# Minibinder substitutions against a BrnT family toxin

The target was a BrnT family toxin from Mycobacteriaceae.

Target sequence: MAMIWDTDRDEHLARHGVTIAQAEEALADPDRVVFIPDYKSKSGRSIRTIGFSSSFGDVLAVFTVQFEGDVYGLTAFRADKRDRGHYIEGGY

Starting binder sequence: SVWEELDRIESKIEDMIEEIDNAPDKELYADLREDLLESLRDIEKFRKALRRGNPTRKERRLGVRIGVYAELYEVSFKVLQEEEKEQ

Predicted structure:
Amino acid sequence: MAMIWDTDRDEHLARHGVTIAQAEEALADPDRVVFIPDYKSKSGRSIRTIGFSSSFGDVLAVFTVQFEGDVYGLTAFRADKRDRGHYIEGGY
Amino acid sequence: SVWEELDRIESKIEDMIEEIDNAPDKELYADLREDLLESLRDIEKFRKALRRGNPTRKERRLGVRIGVYAELYEVSFKVLQEEEKEQ
Repeated sequence: MAMIWDTDRDEHLARHGVTIAQAEEALADPDRVVFIPDYKSKSGRSIRTIGFSSSFGDVLAVFTVQFEGDVYGLTAFRADKRDRGHYIEGGY
Repeated sequence: SVWEELDRIESKIEDMIEEIDNAPDKELYADLREDLLESLRDIEKFRKALRRGNPTRKERRLGVRIGVYAELYEVSFKVLQEEEKEQ
């Protein structure tokens, strides 16, 4: 499934110190933890992926949404303590 | 309605910005504040699309994005508030 990023998302991620390539590394991490839907989502629309990005050098939380048959990247940032815990527990 | 939902989201964003502007350590929230401002601009773009009628696929996707970010930013704000208290 190809990930689609709207053209304004690279600038958005840059505010978090993250590149699209780094977010995609985390999404491709074979040890990633995926929440479908995101456990924080009341609407049930967002997907939270917690994965390691080698070029970022740490675990990222990456957020995507399904829309009309495609998956779109929304945002990404360094994983917080809770999500890092999920990654450690689910990494095996 | 969509209009009432957008009004609710906009109000939440404005409240968070106001709380940030009154916070002791505003720099802790700098990235979030910019994201919140971006969402206000997105809301206005989406309102224009709705008023015009017949929104495009990209415009409908913008509407979904607005809703998802509202949920994420509320959580992010609470996390940062807890970090500020620990300083």

Nothing was measured: all structures and effects on binding were computed predictions.

## D35L, R60E and R65W

Once D35L, R60E and R65W were made, predicted binding fell far below that of the starting design, the initial reference. In that reference, binder Asp35 (helix 2) formed a salt bridge with target Arg15, while on helix 3, Arg60 paired with target Glu68, and Arg65 with target Asp6 and Asp8. The mutant could not be placed reliably, but losing these pairings was a plausible cause.

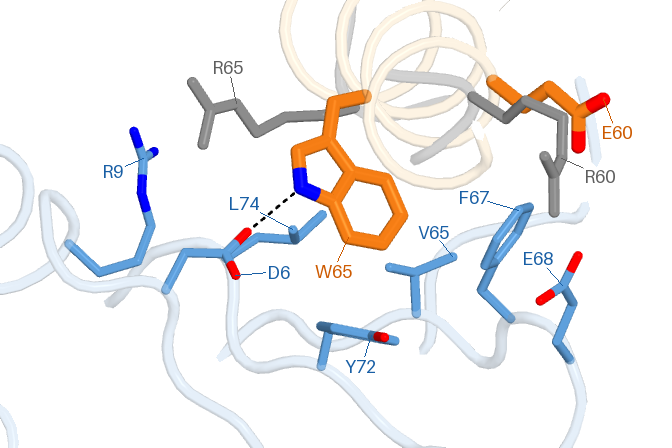
R65W and R60E near target Asp6, Phe67 and Glu68, with old side chains gray, new ones orange and target residues blue. These views use one predicted model apiece and draw its polar contacts as dashes; only those that persist from model to model count as bonds in the text.

## E38P, R57E and E71A

When the binder took on E38P, R57E and E71A, its modelled engagement was severely impaired, leaving no dependable pose. Binder Glu38 had paired with target Arg9 and Arg15, and binder Arg57 with target Glu68 and Asp70. Binder Glu71 had hydrogen-bonded to target Ser41 and Ser43. Proline may also have distorted helix 2, though these effects could not be separated.

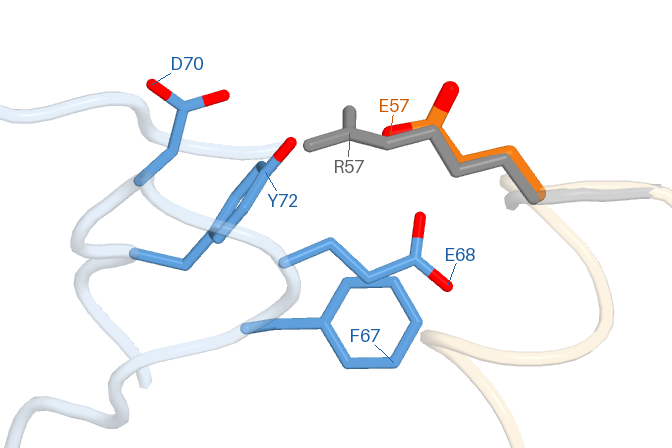
R57E overlaid on the reference pose, beside target Glu68, Asp70 and Tyr72.

## E34W, R60P and Y69I

The E34W, R60P and Y69I mutant was expected to bind far less avidly than the reference. Binder Glu34 had rested against target Arg15, and binder Tyr69 against target His12, Leu74 and Thr75. The new pose was uncertain, so disruption of helix 3 by Pro60 was only one possible explanation.

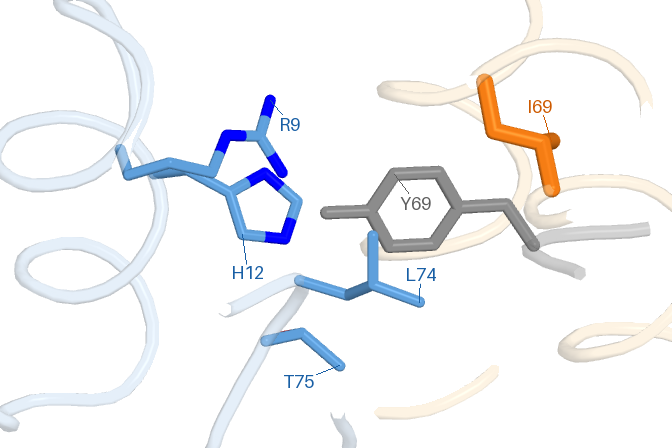
Y69I beside target Arg9, His12, Leu74 and Thr75.

## L72A

For L72A, the computed binding verdict was unfavorable. Leucine and alanine at this helix 3 position both touched target Phe63, but a methyl group probably covered less of that hydrophobic surface.

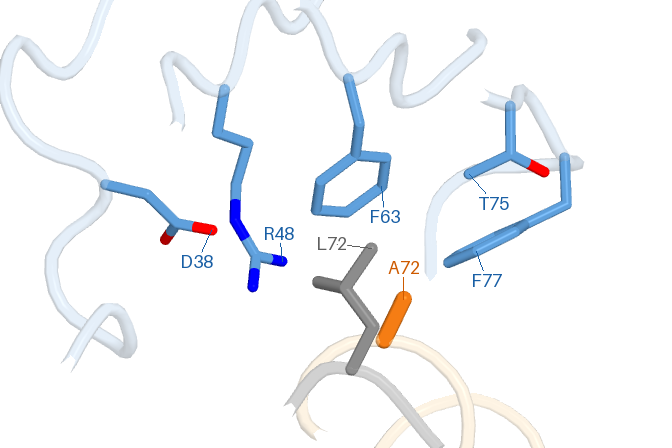
L72A beside target Phe63, Thr75 and Phe77.

## R61D

The R61D mutant's affinity was estimated to be lower than that of the reference. Binder Arg61, on helix 3, had formed a salt bridge with target Asp6 and a hydrogen bond with target Tyr72. Aspartate still touched the target's Phe67 and Tyr72, but its negative charge likely repelled Asp6. Binder Arg65 also lost its pairing with target Asp8.

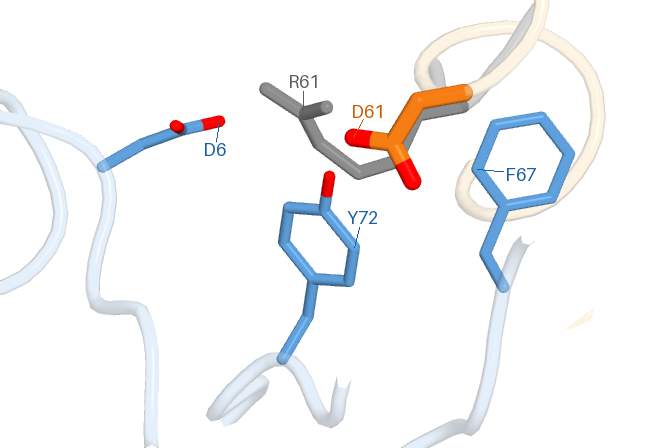
R61D beside target Asp6, Phe67 and Tyr72.

## E34Q

The predicted outcome of E34Q was essentially no change in affinity. Glutamine lay against target Arg15 as glutamate had, suggesting that charge mattered little at this helix 2 position. The substitution was not kept.

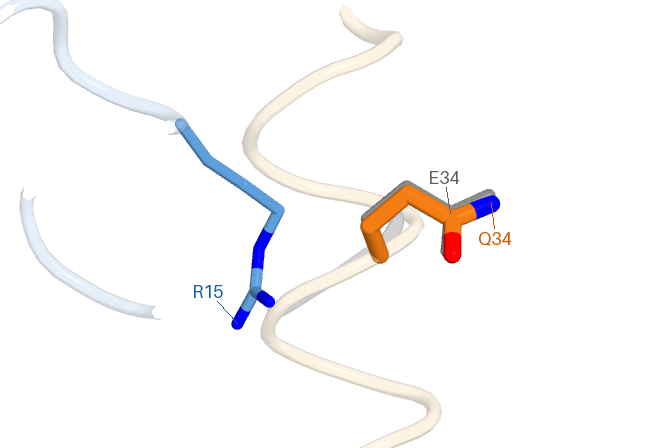
E34Q beside target Arg15.

## V64I

Once V64I was made, the modelled interaction remained about as strong as in the reference. Either side chain reached from helix 3 to target Arg45 and Phe67, so the extra carbon found no new partner. Valine stayed.

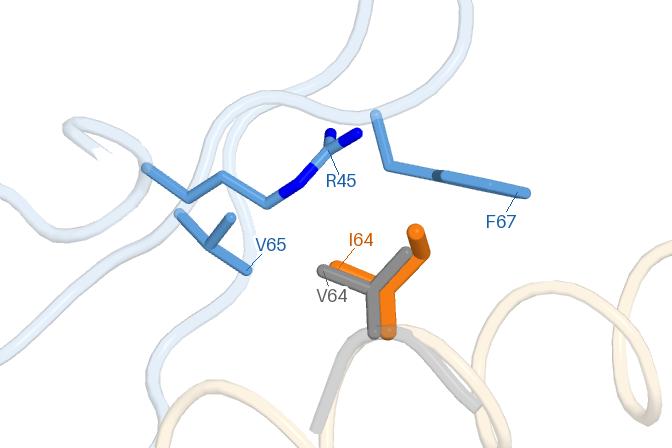
V64I beside target Arg45, Val65 and Phe67.

## E38R

With E38R, the binder's engagement was predicted to be greatly impaired. Binder Glu38 had hydrogen-bonded to target His12 while pairing with target Arg9 and Arg15. No reliable pose emerged for the mutant, but arginine was probably repelled by this basic patch.

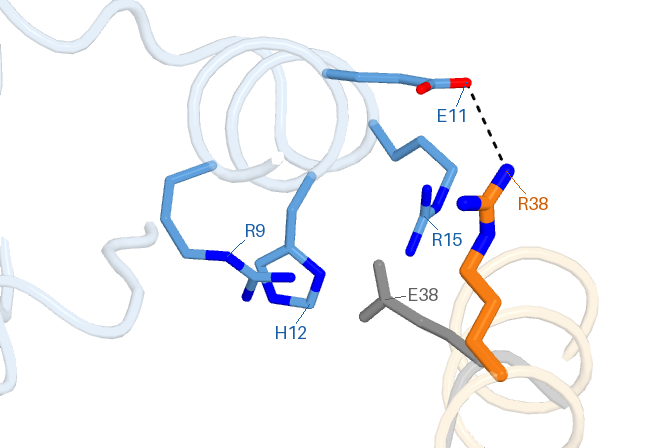
E38R beside target Arg9, His12 and Arg15.

## Y69L

The Y69L mutant was expected to bind far more avidly, and it became the reference. On helix 3, binder Tyr69 had hydrogen-bonded to target Arg9 and the backbone of target Leu74. Leucine gave up those bonds but still touched target Thr75, while binder Arg65 settled against target Arg9. The contacts did not readily explain so large a gain; perhaps the bulky tyrosine had crowded the interface.

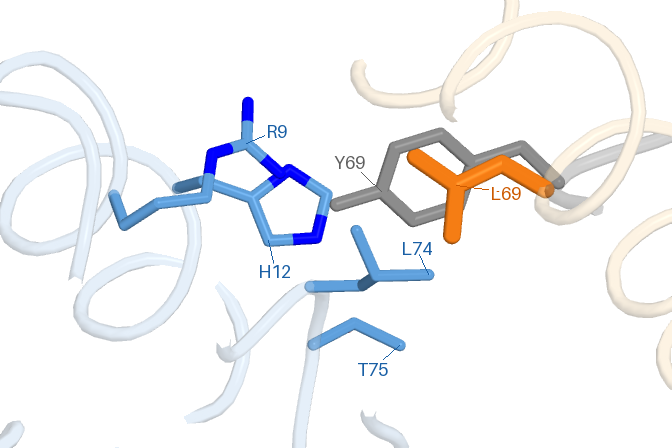
Y69L beside target Arg9, His12, Leu74 and Thr75.

## L72I

For L72I, the computed binding verdict was favorable. Isoleucine kept leucine's contact with target Phe63 and also reached target Thr75 and Phe77, suggesting that its branching better suited this largely hydrophobic patch. Although binder Glu71 lost touch with target Lys42, L72I joined Y69L in the reference.

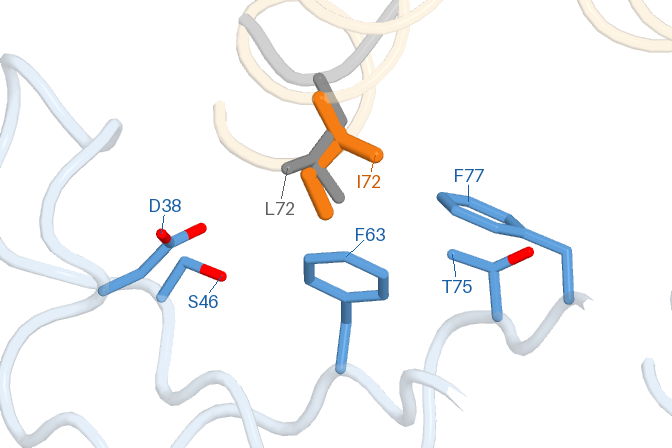
L72I beside target Phe63, Thr75 and Phe77.

## R57W, R61G and R65N

Affinity with R57W, R61G and R65N was estimated to be far lower than that of the reference. The arginines' salt bridges to target Asp6, Asp8, Glu68 and Asp70 disappeared. Binder Trp57 leaned on target Tyr72, Gly61 only grazed target Phe67, and Asn65 still met target Leu74. Lost charge pairing and thinner packing probably both contributed.

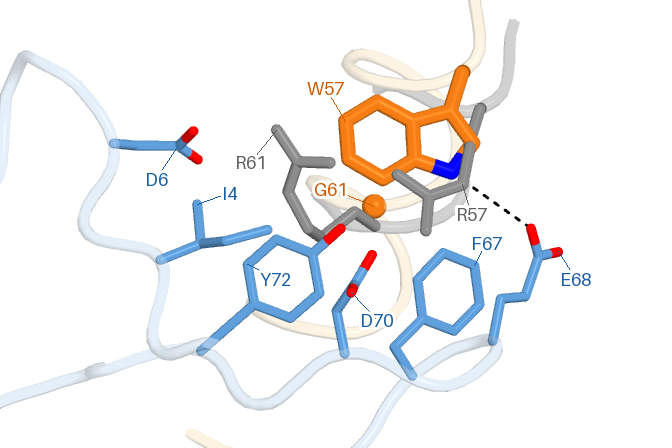
R57W and R61G beside target Asp6, Phe67, Glu68, Asp70 and Tyr72.

## D31K, R57M and E71D

The predicted outcome of D31K, R57M and E71D was a loss of affinity. On helix 2, binder Lys31 scarcely reached target Arg15 and His16, like the aspartate before it. Met57 touched target Glu68 but could not form salt bridges, and the shorter Asp71 lost the hydrogen bonds to target Ser41 and Ser43. The helix 3 changes seemed the likelier causes, though neither was isolated.

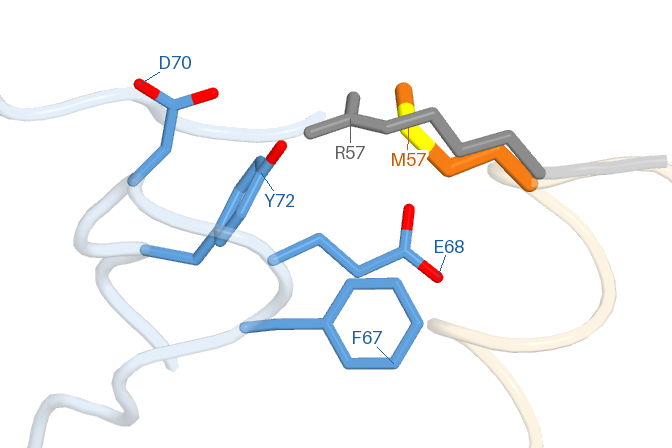
R57M beside target Glu68, Asp70 and Tyr72.

## E34G, R61F and V75N

Once E34G, R61F and V75N were made, the modelled interaction was strengthened, and all three entered the reference. Binder Phe61 gave up arginine's polar bonds but lay against target Asp6, Val65, Phe67 and Tyr72, a mostly hydrophobic setting that plausibly suited its ring. Further along helix 3, Asn75 added a hydrogen bond to the backbone of target Lys40. Binder Gly34 hardly met target Arg15, which also lost its salt bridge to binder Glu38. No single substitution could be credited.

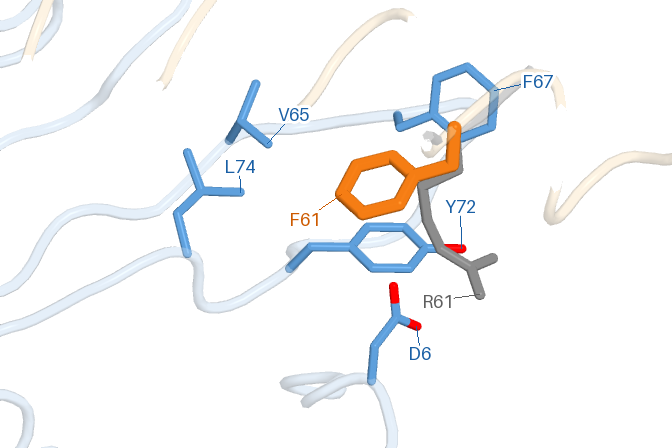
R61F beside target Asp6, Val65, Phe67 and Tyr72.

## D31A

When the binder took on D31A, its predicted engagement was preserved. Alanine touched target His16 as well as Arg15. Binder Glu38 regained its pairing with target Arg15 but approached the like-charged target Asp8, and binder Phe61 left target Asp6. These shifts may have offset one another, and Asp31 stayed.

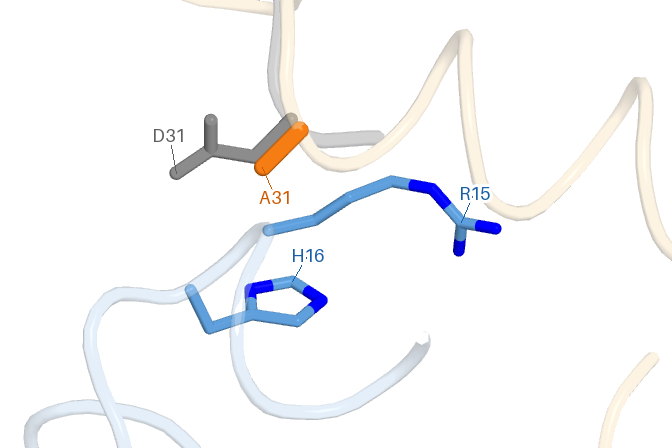
D31A beside target Arg15 and His16.

## E38R, R57K and R60V

The E38R, R57K and R60V mutant was expected to bind far less avidly than the reference. Binder Lys57 retained salt bridges to target Glu68 and Asp70 without arginine's hydrogen bonds, and Val60 traded a pairing with target Glu68 for contact with target Phe67. Binder Arg38 lost glutamate's bridge to target Arg9 and sat against the positive target Arg15. This was a likely contributor, given how E38R had fared alone.

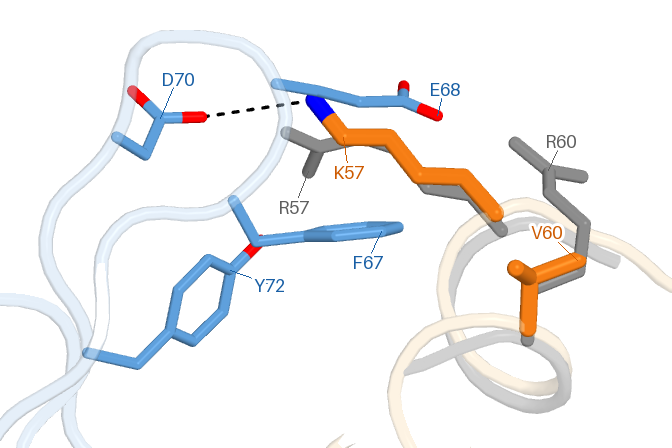
R57K and R60V beside target Phe67, Glu68 and Asp70.

## D31S, E38H and E71Q

For D31S, E38H and E71Q, the computed binding verdict was unfavorable. Binder Ser31 gained a hydrogen bond to the backbone of target Arg15, and His38 gained one to target Asp8. These apparently did not compensate for losing Glu38's links to target Arg9 and His12 and Glu71's to target Ser41 and Ser43. Binder Gln71 merely rested on target Lys42.

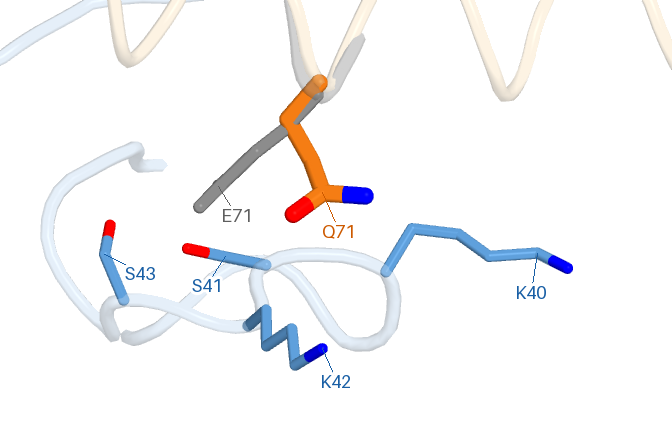
E71Q beside target Ser41, Lys42 and Ser43.

## E34G, R61F, Y69L, L72I and V75N

The best design overall carried these five substitutions and was predicted to bind far better than the start.

Final binder sequence: SVWEELDRIESKIEDMIEEIDNAPDKELYADLRGDLLESLRDIEKFRKALRRGNPTRKERFLGVRIGVLAEIYENSFKVLQEEEKEQ

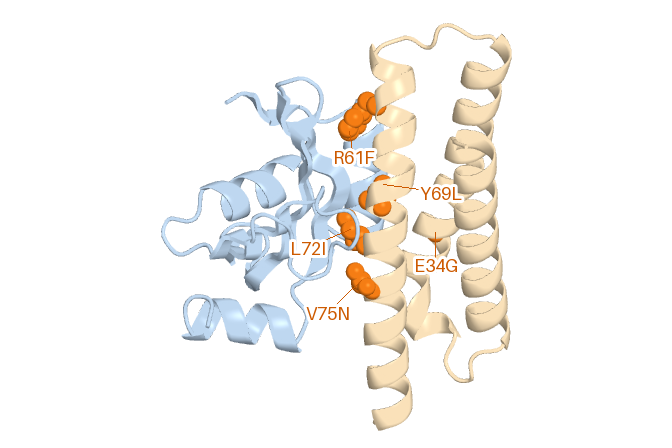
The final complex, with the target pale blue, the binder pale orange and side chains that differ from the start as orange spheres.

The predictions favored a hydrophobic face on binder helix 3. The clearest preferences were leucine over tyrosine at 69, against target Leu74 and Thr75, and isoleucine at 72, against target Phe63 and Phe77. Val68 and either valine or isoleucine at 64 extended that face. Phe61 and Asn75 were favored only as a set with Gly34.

Around this face, the better-ranked designs kept complementary polar residues: binder Asp35 and Glu38 toward the target's Arg9, His12 and Arg15; binder Arg57, Arg60 and Arg65 toward its acidic residues; and binder Glu71 toward its Ser41 and Ser43. Of these, only Glu38 was changed alone. Binder positions 31 and 34 tolerated the loss of their charge.

The predictions argued against a positive charge at binder position 38, a negative charge at 61 and a very small side chain at 72. With less certainty about individual causes, they also disfavored prolines within the interface helices and the removal of several salt bridges at once.